The target is a phage protein with this sequence: MSGEEKIKEINFFTNSVPENAQTVPSLPVGRIVELYGNYDDYASNRPNIIQMNVQVDVWVSTLKEVDAFYFALDEVMRAEGWECTYTEQTDDEDLEGAKRIIKRYIANILLT

The starting minibinder is: DPPISLRELQVEIVFLKLLILRGDLPPEFKEVLKFLYREFERAFRSGKPEEAFRAFDRALEYSEGDEELLEFLRFKFGGFYRLYRRWRRR

Predicted structure:
């Protein structure tokens, strides 16, 4: 089963998760946020190339779901030119009963 | 008030890629999302991120008369939609 098929069930949002989706029955839920830490590094010697950083969080209710999504996210993101630079799996601090997958991805994108 | 940055637009592009993969979306929803994905990519690569608002405006126009699709676009793009509304009023 491809990574795309595995992650089809994740309900993704940008920047924040709506309050009505912040419950264990609503999982799996994903969030995509920008990481600001490399703005000054965008001034590279390569014309028209910008380096971008994003964090993808996925909240799940079971370890079986962690196993299902942990590498599948990387597979899908790598196919789009994003390389994983950080990964973590932990219990969620705010939503009891949820497990959180944290992935950070980097890409160099050509501007035209 | 301010325009959308290239960094903010890239987050929406990643989001669109992942959203299109969902198995529970009607095909007509996916077609509008694929349109937005292509147009947001073009706006990003051209260094003109505000063109994404023009594309979103066209998507809403195309979706006129389909209240479920309009509500979906406003809900799933909530933060972007707020920026779009500010841009539209200027």
């Amino acid at each position: 089963m491809s990574g795309e098929e595995k992650i089809k069930e994740i309900n993704f949002f940008t920047n924040s998760v709506p309050e009505n989706a912040q419950t264990v029955p609503s999982l799996p839920v994903g969030r995509i946020v920008e990481l600001y830490g490399n703005y000054d590094d965008y001034a590279s010697n390569r014309p028209n190339i910008i380096q971008m950083n994003v964090q993808v969080d996925v909240w799940v209710s079971t370890l079986k779901e962690v196993d299902a999504f942990y590498f599948a996210l990387d597979e899908v993101m790598r196919a789009e030119g994003w390389e994983c630079t950080y990964t973590e799996q932990t219990d969620d601090e705010d939503l009891e009963g949820a497990k959180r997958i944290i992935k950070r991805y980097i890409a160099n994108i050509l501007l035209t | 008030d301010p325009p959308i940055s290239l960094r903010e637009l890239q987050v929406e592009i990643v989001f669109l890629k992942l959203l299109i993969l969902r198995g529970d979306l009607p095909p007509e929803f996916k077609e509008v999302l694929k349109f937005l994905y292509r147009e947001f990519e073009r706006a990003f690569r051209s260094g003109k991120p505000e063109e994404a608002f023009r594309a979103f405006d066209r998507a809403l126009e195309y979706s006129e008369g389909d209240e479920e699709l309009l509500e979906f676009l406003r809900f799933k793009f909530g933060g972007f939609y707020r920026l779009y509304r500010r841009w539209r009023r200027r």

The structures here are modeled, so every effect on binding is a prediction, not a measurement.

The first variant is Q10F+K17H+L18I+R45K. On the binder's first helix, Q10 rests against the target's M52 and W82, K17 forms a salt bridge with its E80, and L18 touches its F12 and I32. On the second helix, R45 hydrogen-bonds to target L110 and T112. The combination is strongly disfavored by the calculation. No reliable bound structure emerges, so the blame cannot be assigned, and the starting design remains the running best.

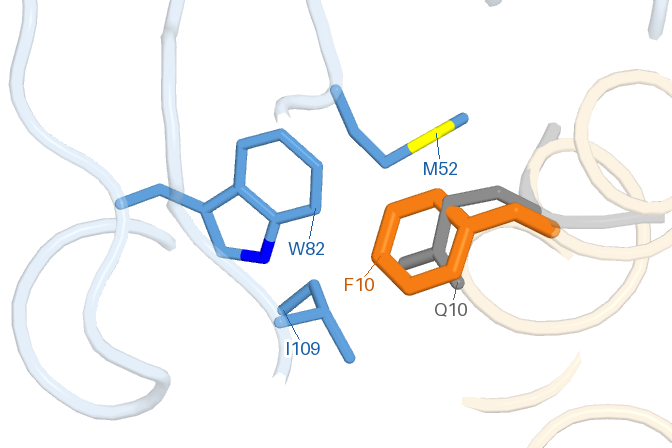
Q10F near target M52, W82 and I109, with the old side chain in gray, the new one in orange and target residues in blue. Dashes in these pictures mark polar contacts in a single prediction; the description keeps to bonds found in a majority of the models.

L18V+R22S shortens the leucine lying against target F12 and I32 and replaces a loop arginine that hydrogen-bonds to target N11. This variant is expected to be a much weaker binder. Its placement on the target is uncertain, but both swaps shrink side chains, perhaps leaving them short of their partners.

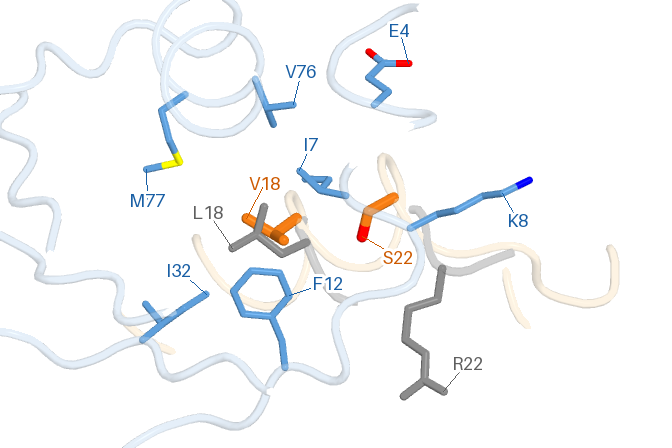
L18V+R22S, with target residues including I7, K8, F12 and I32.

In E12Y+L21Y+F75Y+K76V, the binder's E12 starts out hydrogen-bonded to target T14, and L21 touches target E4 and I7. On the fourth helix, F75 lies against target F13 and P18, while K76 hydrogen-bonds to target N11 and the F12 backbone. Together the swaps are predicted to be harmful. There is no trustworthy model of the complex to show why.

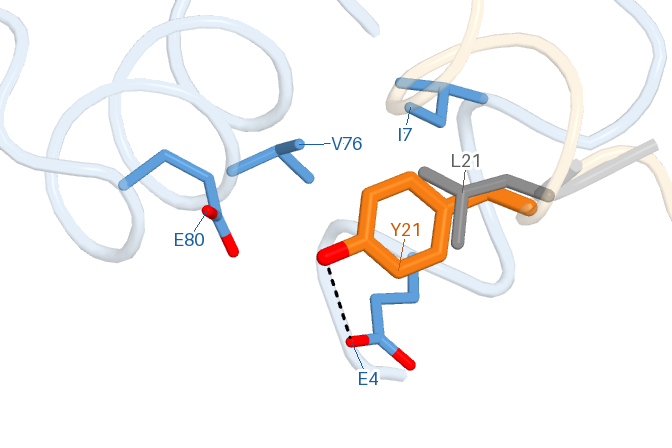
L21Y beside target E4, I7, V76 and E80.

Q10M changes only the glutamine that sits against the target's M52 and W82. The calculation strongly favors it, making this the new running best. Methionine keeps those neighbors and also reaches target I109. All are hydrophobic, so a flexible, oily side chain probably suits them better than an amide, which gives up hydrogen bonds with water when buried.

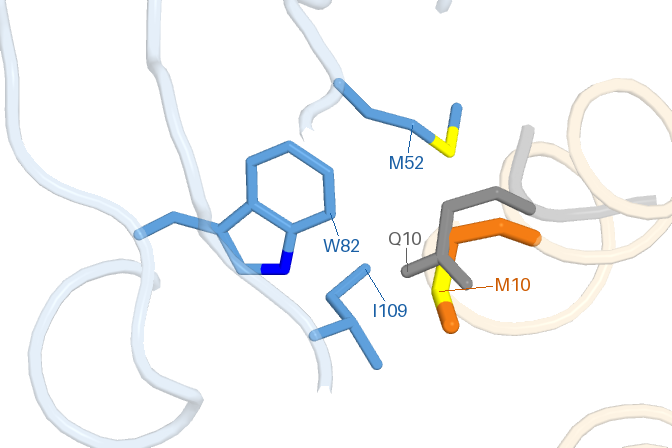
Q10M among target M52, W82 and I109.

With M10 in place, K17M replaces the lysine that pairs with target E80. The swap is predicted to be harmless but brings no clear gain, and it is not kept. Methionine still touches E80 and adds target M77, so nonpolar contact may make up for the lost salt bridge.

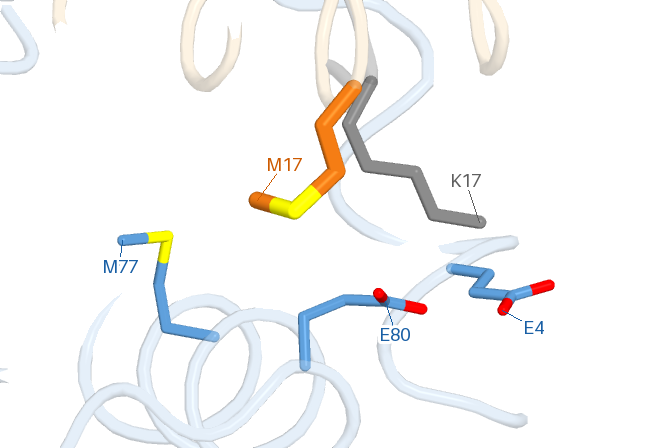
K17M with target E4, M77 and E80.

V11I+F15A alters the middle of the first helix, where V11 meets target T14, I32 and E34, and F15 covers target F12, F13, T14 and I32. The result is expected to be a weaker binder. Isoleucine adds target V33 and V54, but alanine only grazes T14 and I32. Losing the ring's broad coverage is a plausible cause, though the swaps are not tested separately.

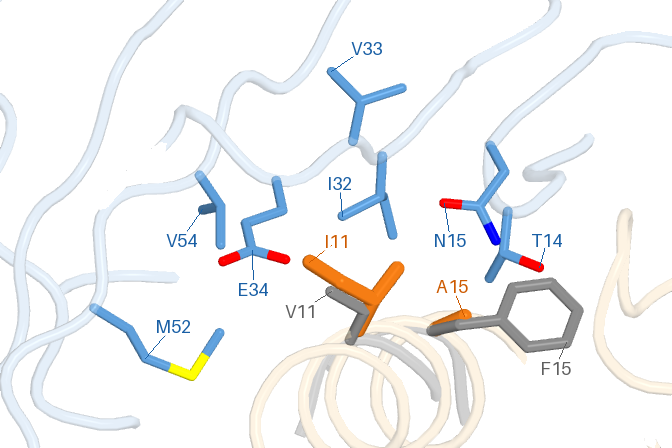
V11I+F15A, with target residues including T14, I32, E34 and V54.

On the second helix, F44M replaces a ring that leans on target I109 and L111. The change is predicted to be tolerated, with little difference either way, and the running best keeps F44. Methionine holds on to I109 alone, which suggests that this position's contact with L111 is dispensable.

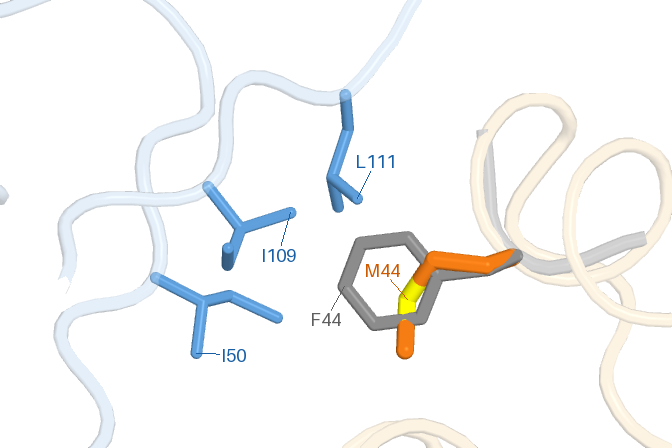
F44M next to target I50, I109 and L111.

G23E gives a side chain to a loop glycine that only brushes target K8. It is disfavored by the calculation. The glutamate does form a salt bridge with K8, so the contacts do not explain the result. Possibly the loop needs glycine's backbone freedom more than it needs a charge pair.

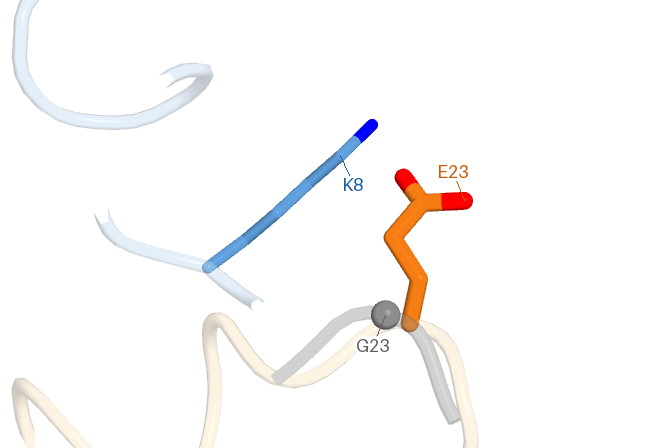
G23E and target K8.

V11Y+F15L+L21N+F44M changes several nonpolar contacts at once. Binder V11 and F15 share target T14 and I32, L21 touches target E4 and I7, and F44 meets target I109 and L111. The set is predicted to be very damaging, and the binder cannot be placed with confidence. Since F44M alone is tolerated, suspicion falls on the other swaps or their combination.

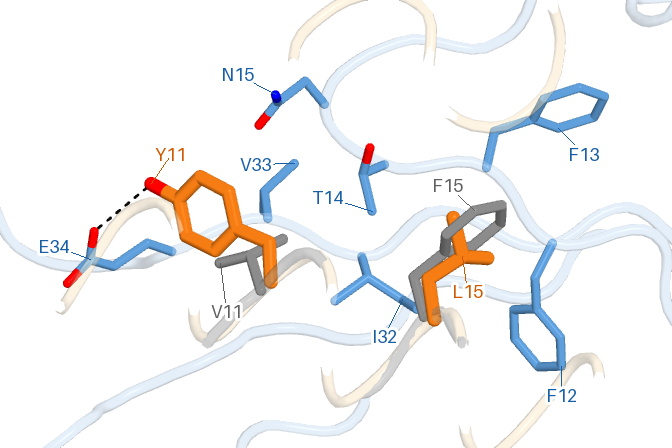
V11Y+F15L, with target residues including F12, F13, T14 and I32.

L18F puts an aromatic ring where leucine touches the target's F12 and I32. This variant is expected to be a stronger binder and becomes the running best. Phenylalanine keeps those contacts and extends to target I7, V76 and M77, while binder K17 gains a salt bridge with target E4. The ring appears to fill a hydrophobic pocket that leucine only partly occupies.

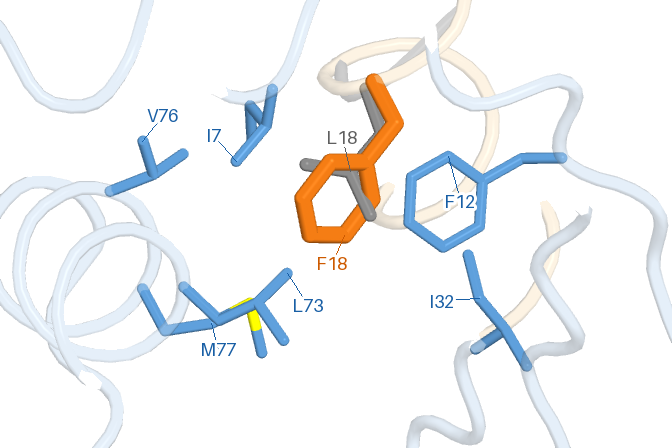
L18F among target I7, F12, I32, L73, V76 and M77.

F18V+F75L trades two binder rings for smaller side chains: F18 in that pocket, and F75 against target F13 and P18. The calculation strongly disfavors the pair and yields no dependable complex. Both variants with valine at position 18 fare badly, consistent with a need for bulk there, although each carries a second swap.

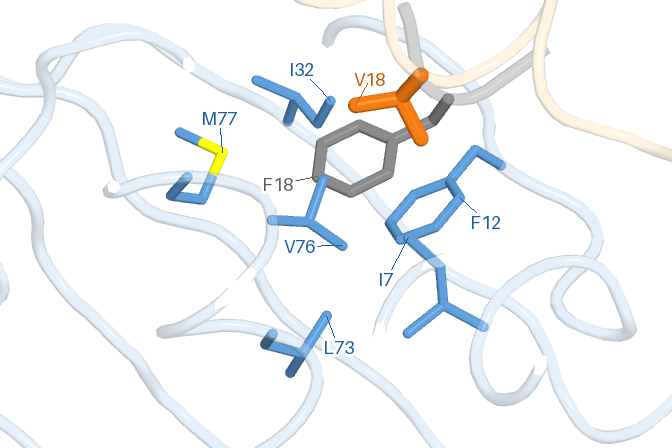
F18V among target I7, F12, I32, L73, V76 and M77.

L6Q+G23I replaces a first-helix leucine, now touching target I50, and the loop glycine near target K8. These swaps are predicted to be very harmful. Glutamine makes only glancing contact with target I50 and L111, while isoleucine settles against K8. Elsewhere, binder K17 loses its bridge to target E4, and binder R22 no longer presses against target N11. A disturbed loop would fit both replacements of G23, but L6Q may contribute.

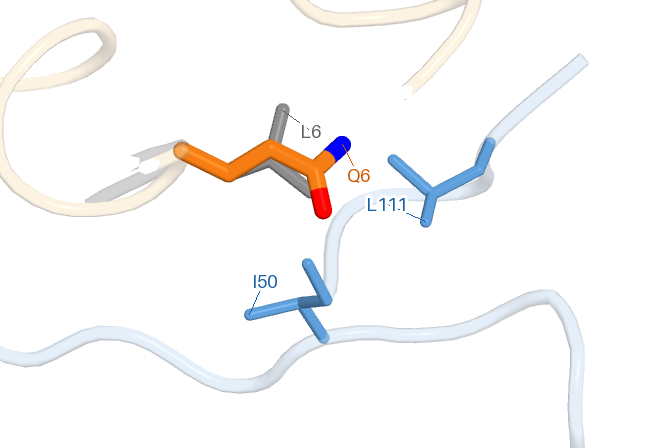
L6Q near target I50 and L111.

L21R brings a positive charge to the end of the first helix, where leucine contacts target E4 and I7. A much weaker binder is expected. The arginine lies against target V76 instead of pairing with E4, and binder K17 and R22 suffer the same losses as in the previous variant. A long, charged side chain seems to unsettle this corner of the interface.

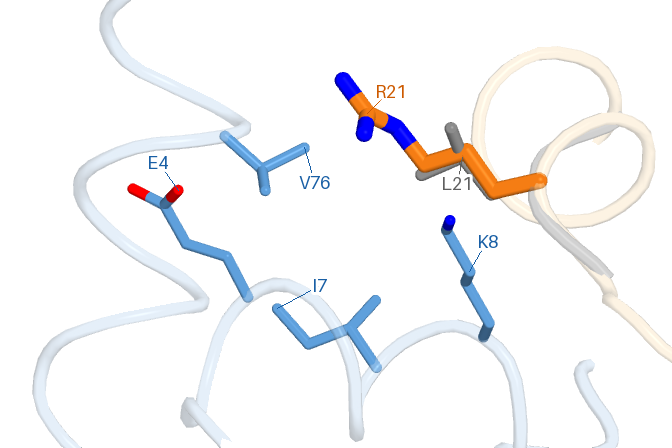
L21R with target E4, I7, K8 and V76.

L6P+Y37R+F75Y+K76Q spans three binder helices. Beforehand, L6 touches target I50, Y37 hydrogen-bonds to target E80, and F75 rests on target F13 and P18. Binder K76 also touches F13 and bonds to target N11 and the F12 backbone. The combination is predicted to be advantageous, and all four swaps join the running best.

Binder R37 forms a salt bridge with E80, and Y75 keeps the ring's contacts while adding a hydrogen bond to target N20. Binder Q76 retains only the N11 bond, and P6 has no lasting contact. Binder G23 also gains a backbone hydrogen bond with target K8, though R45 loses one with target T112. The new polar pairings may outweigh the losses, but no single swap can be credited.

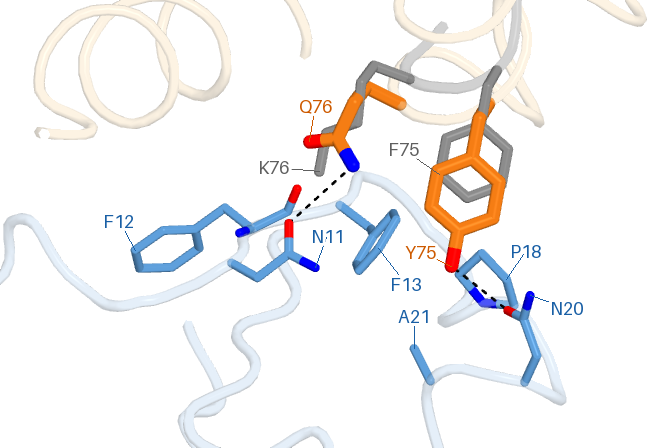
F75Y+K76Q, with target residues including N11, F13, P18 and N20.

R22V removes the loop arginine that hydrogen-bonds to target N11. This single swap is predicted to be highly damaging. Valine touches target K8 but has no polar side-chain group to offer N11. The lost bond is a likely cause, and a branched residue may also suit the loop poorly.

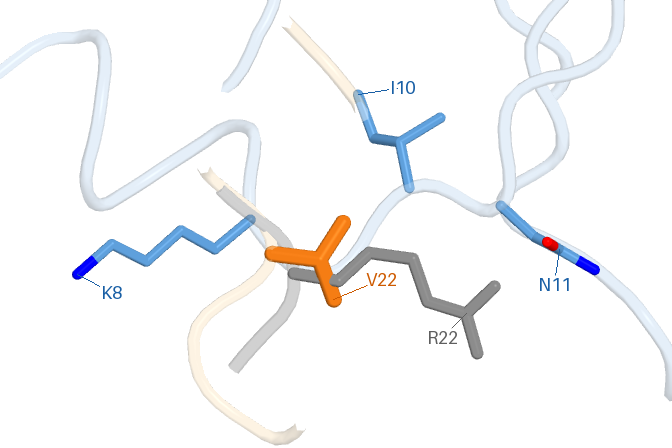
R22V near target K8, I10 and N11.

V11M+Q76S changes the valine seated on target T14, I32 and E34, along with the glutamine bonded to target N11. The pair is heavily disfavored by the calculation. Methionine leaves T14 and I32 for target M52 and V54, keeping E34, while serine loses N11 and only skims T14. Binder M10 also loses target W82, and binder E12 loses T14. The longer residue at 11 may displace the helix, though the missing N11 bond could matter too.

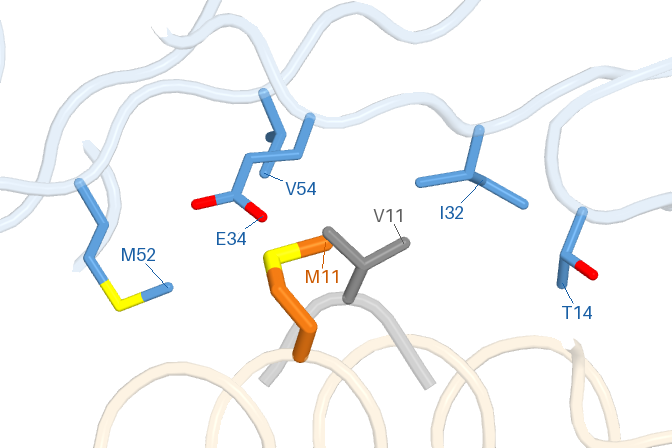
V11M with target T14, I32, E34, M52 and V54.

F15L+K17M replaces the ring lying over target F12, F13 and T14, plus the lysine that now bridges to target E4 and E80 and touches V76. The pair is predicted to be helpful and is carried forward. Leucine keeps the ring's partners and picks up target I32, while methionine touches only E80. Binder R45 recovers its backbone bond with target T112, but F18 loses target V76 and L21 loses target I7. Leucine may simply fit better, since K17M alone was neutral in an earlier design, but these mixed changes do not settle the reason.

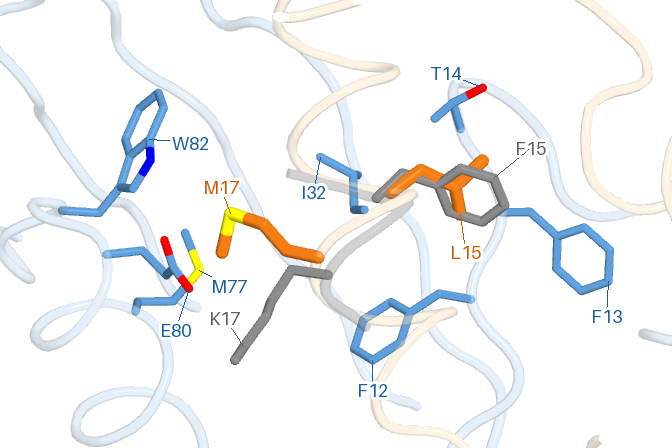
F15L+K17M, with target residues including F12, F13, T14, I32 and E80.

In R7L+V14N+R22P+Y75N, the outgoing R7 forms a salt bridge with target E34 and touches its Y39 and M52, while V14 nestles against target I32, M77 and W82. Binder R22 and Y75 hydrogen-bond to target N11 and N20, respectively. This variant is expected to be a far weaker binder, and no convincing complex is found. Removing polar partners while putting an amide in a hydrophobic patch probably costs too much, although the effects cannot be separated.

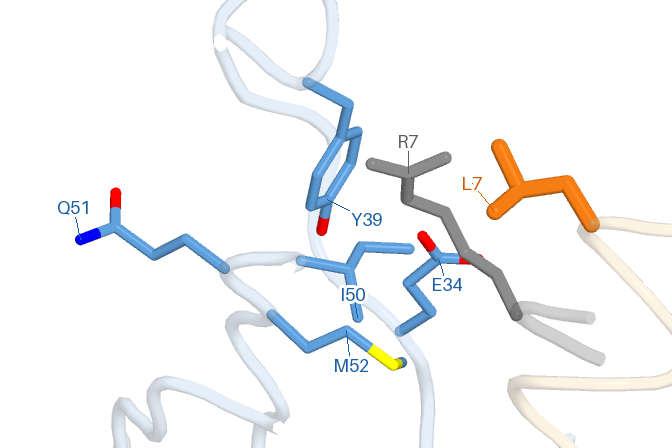
R7L, with the variant laid onto the earlier design's pose, near target E34, Y39, I50, Q51 and M52.

The best design overall carries L6P+Q10M+F15L+K17M+L18F+Y37R+F75Y+K76Q. It is strongly favored over the start by the calculation, and its interface is modeled with confidence.

Its sequence is: DPPISPRELMVEIVLLMFLILRGDLPPEFKEVLKFLRREFERAFRSGKPEEAFRAFDRALEYSEGDEELLEFLRYQFGGFYRLYRRWRRR

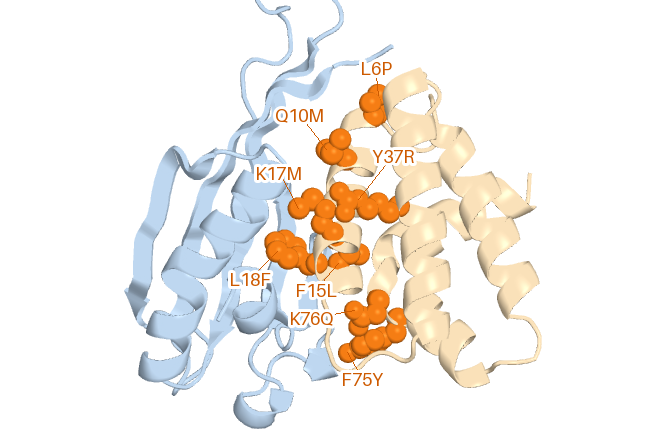
The whole final complex, with the target in pale blue, the binder in pale orange and side chains that differ from the start as orange spheres.

Against this target, the predictions favor a first helix with a closely fitted hydrophobic face. The clearest evidence supports methionine at binder position 10, against target M52, W82 and I109, and phenylalanine at 18, among target I7, F12, I32 and M77. Compact valines at 11 and 14 and leucines at 15 and 21 complete that face. Methionine is tolerated at 17, and position 44 accepts either phenylalanine or methionine.

Around this core, the favored design matches polar groups. Binder R22 and Q76 hydrogen-bond to target N11, E12 to target T14, Y75 to target N20 and R45 to the target's C-terminal end, while R7 and R37 pair with target E34 and E80. Of these, only R22 is tested on its own.

The predictions argue against valine at binder position 22, arginine at 21 and replacing G23, even to gain a salt bridge. Less directly, because the evidence comes from combined swaps, they also favor keeping position 11 small, position 15 larger than alanine, position 14 nonpolar and position 18 bulky.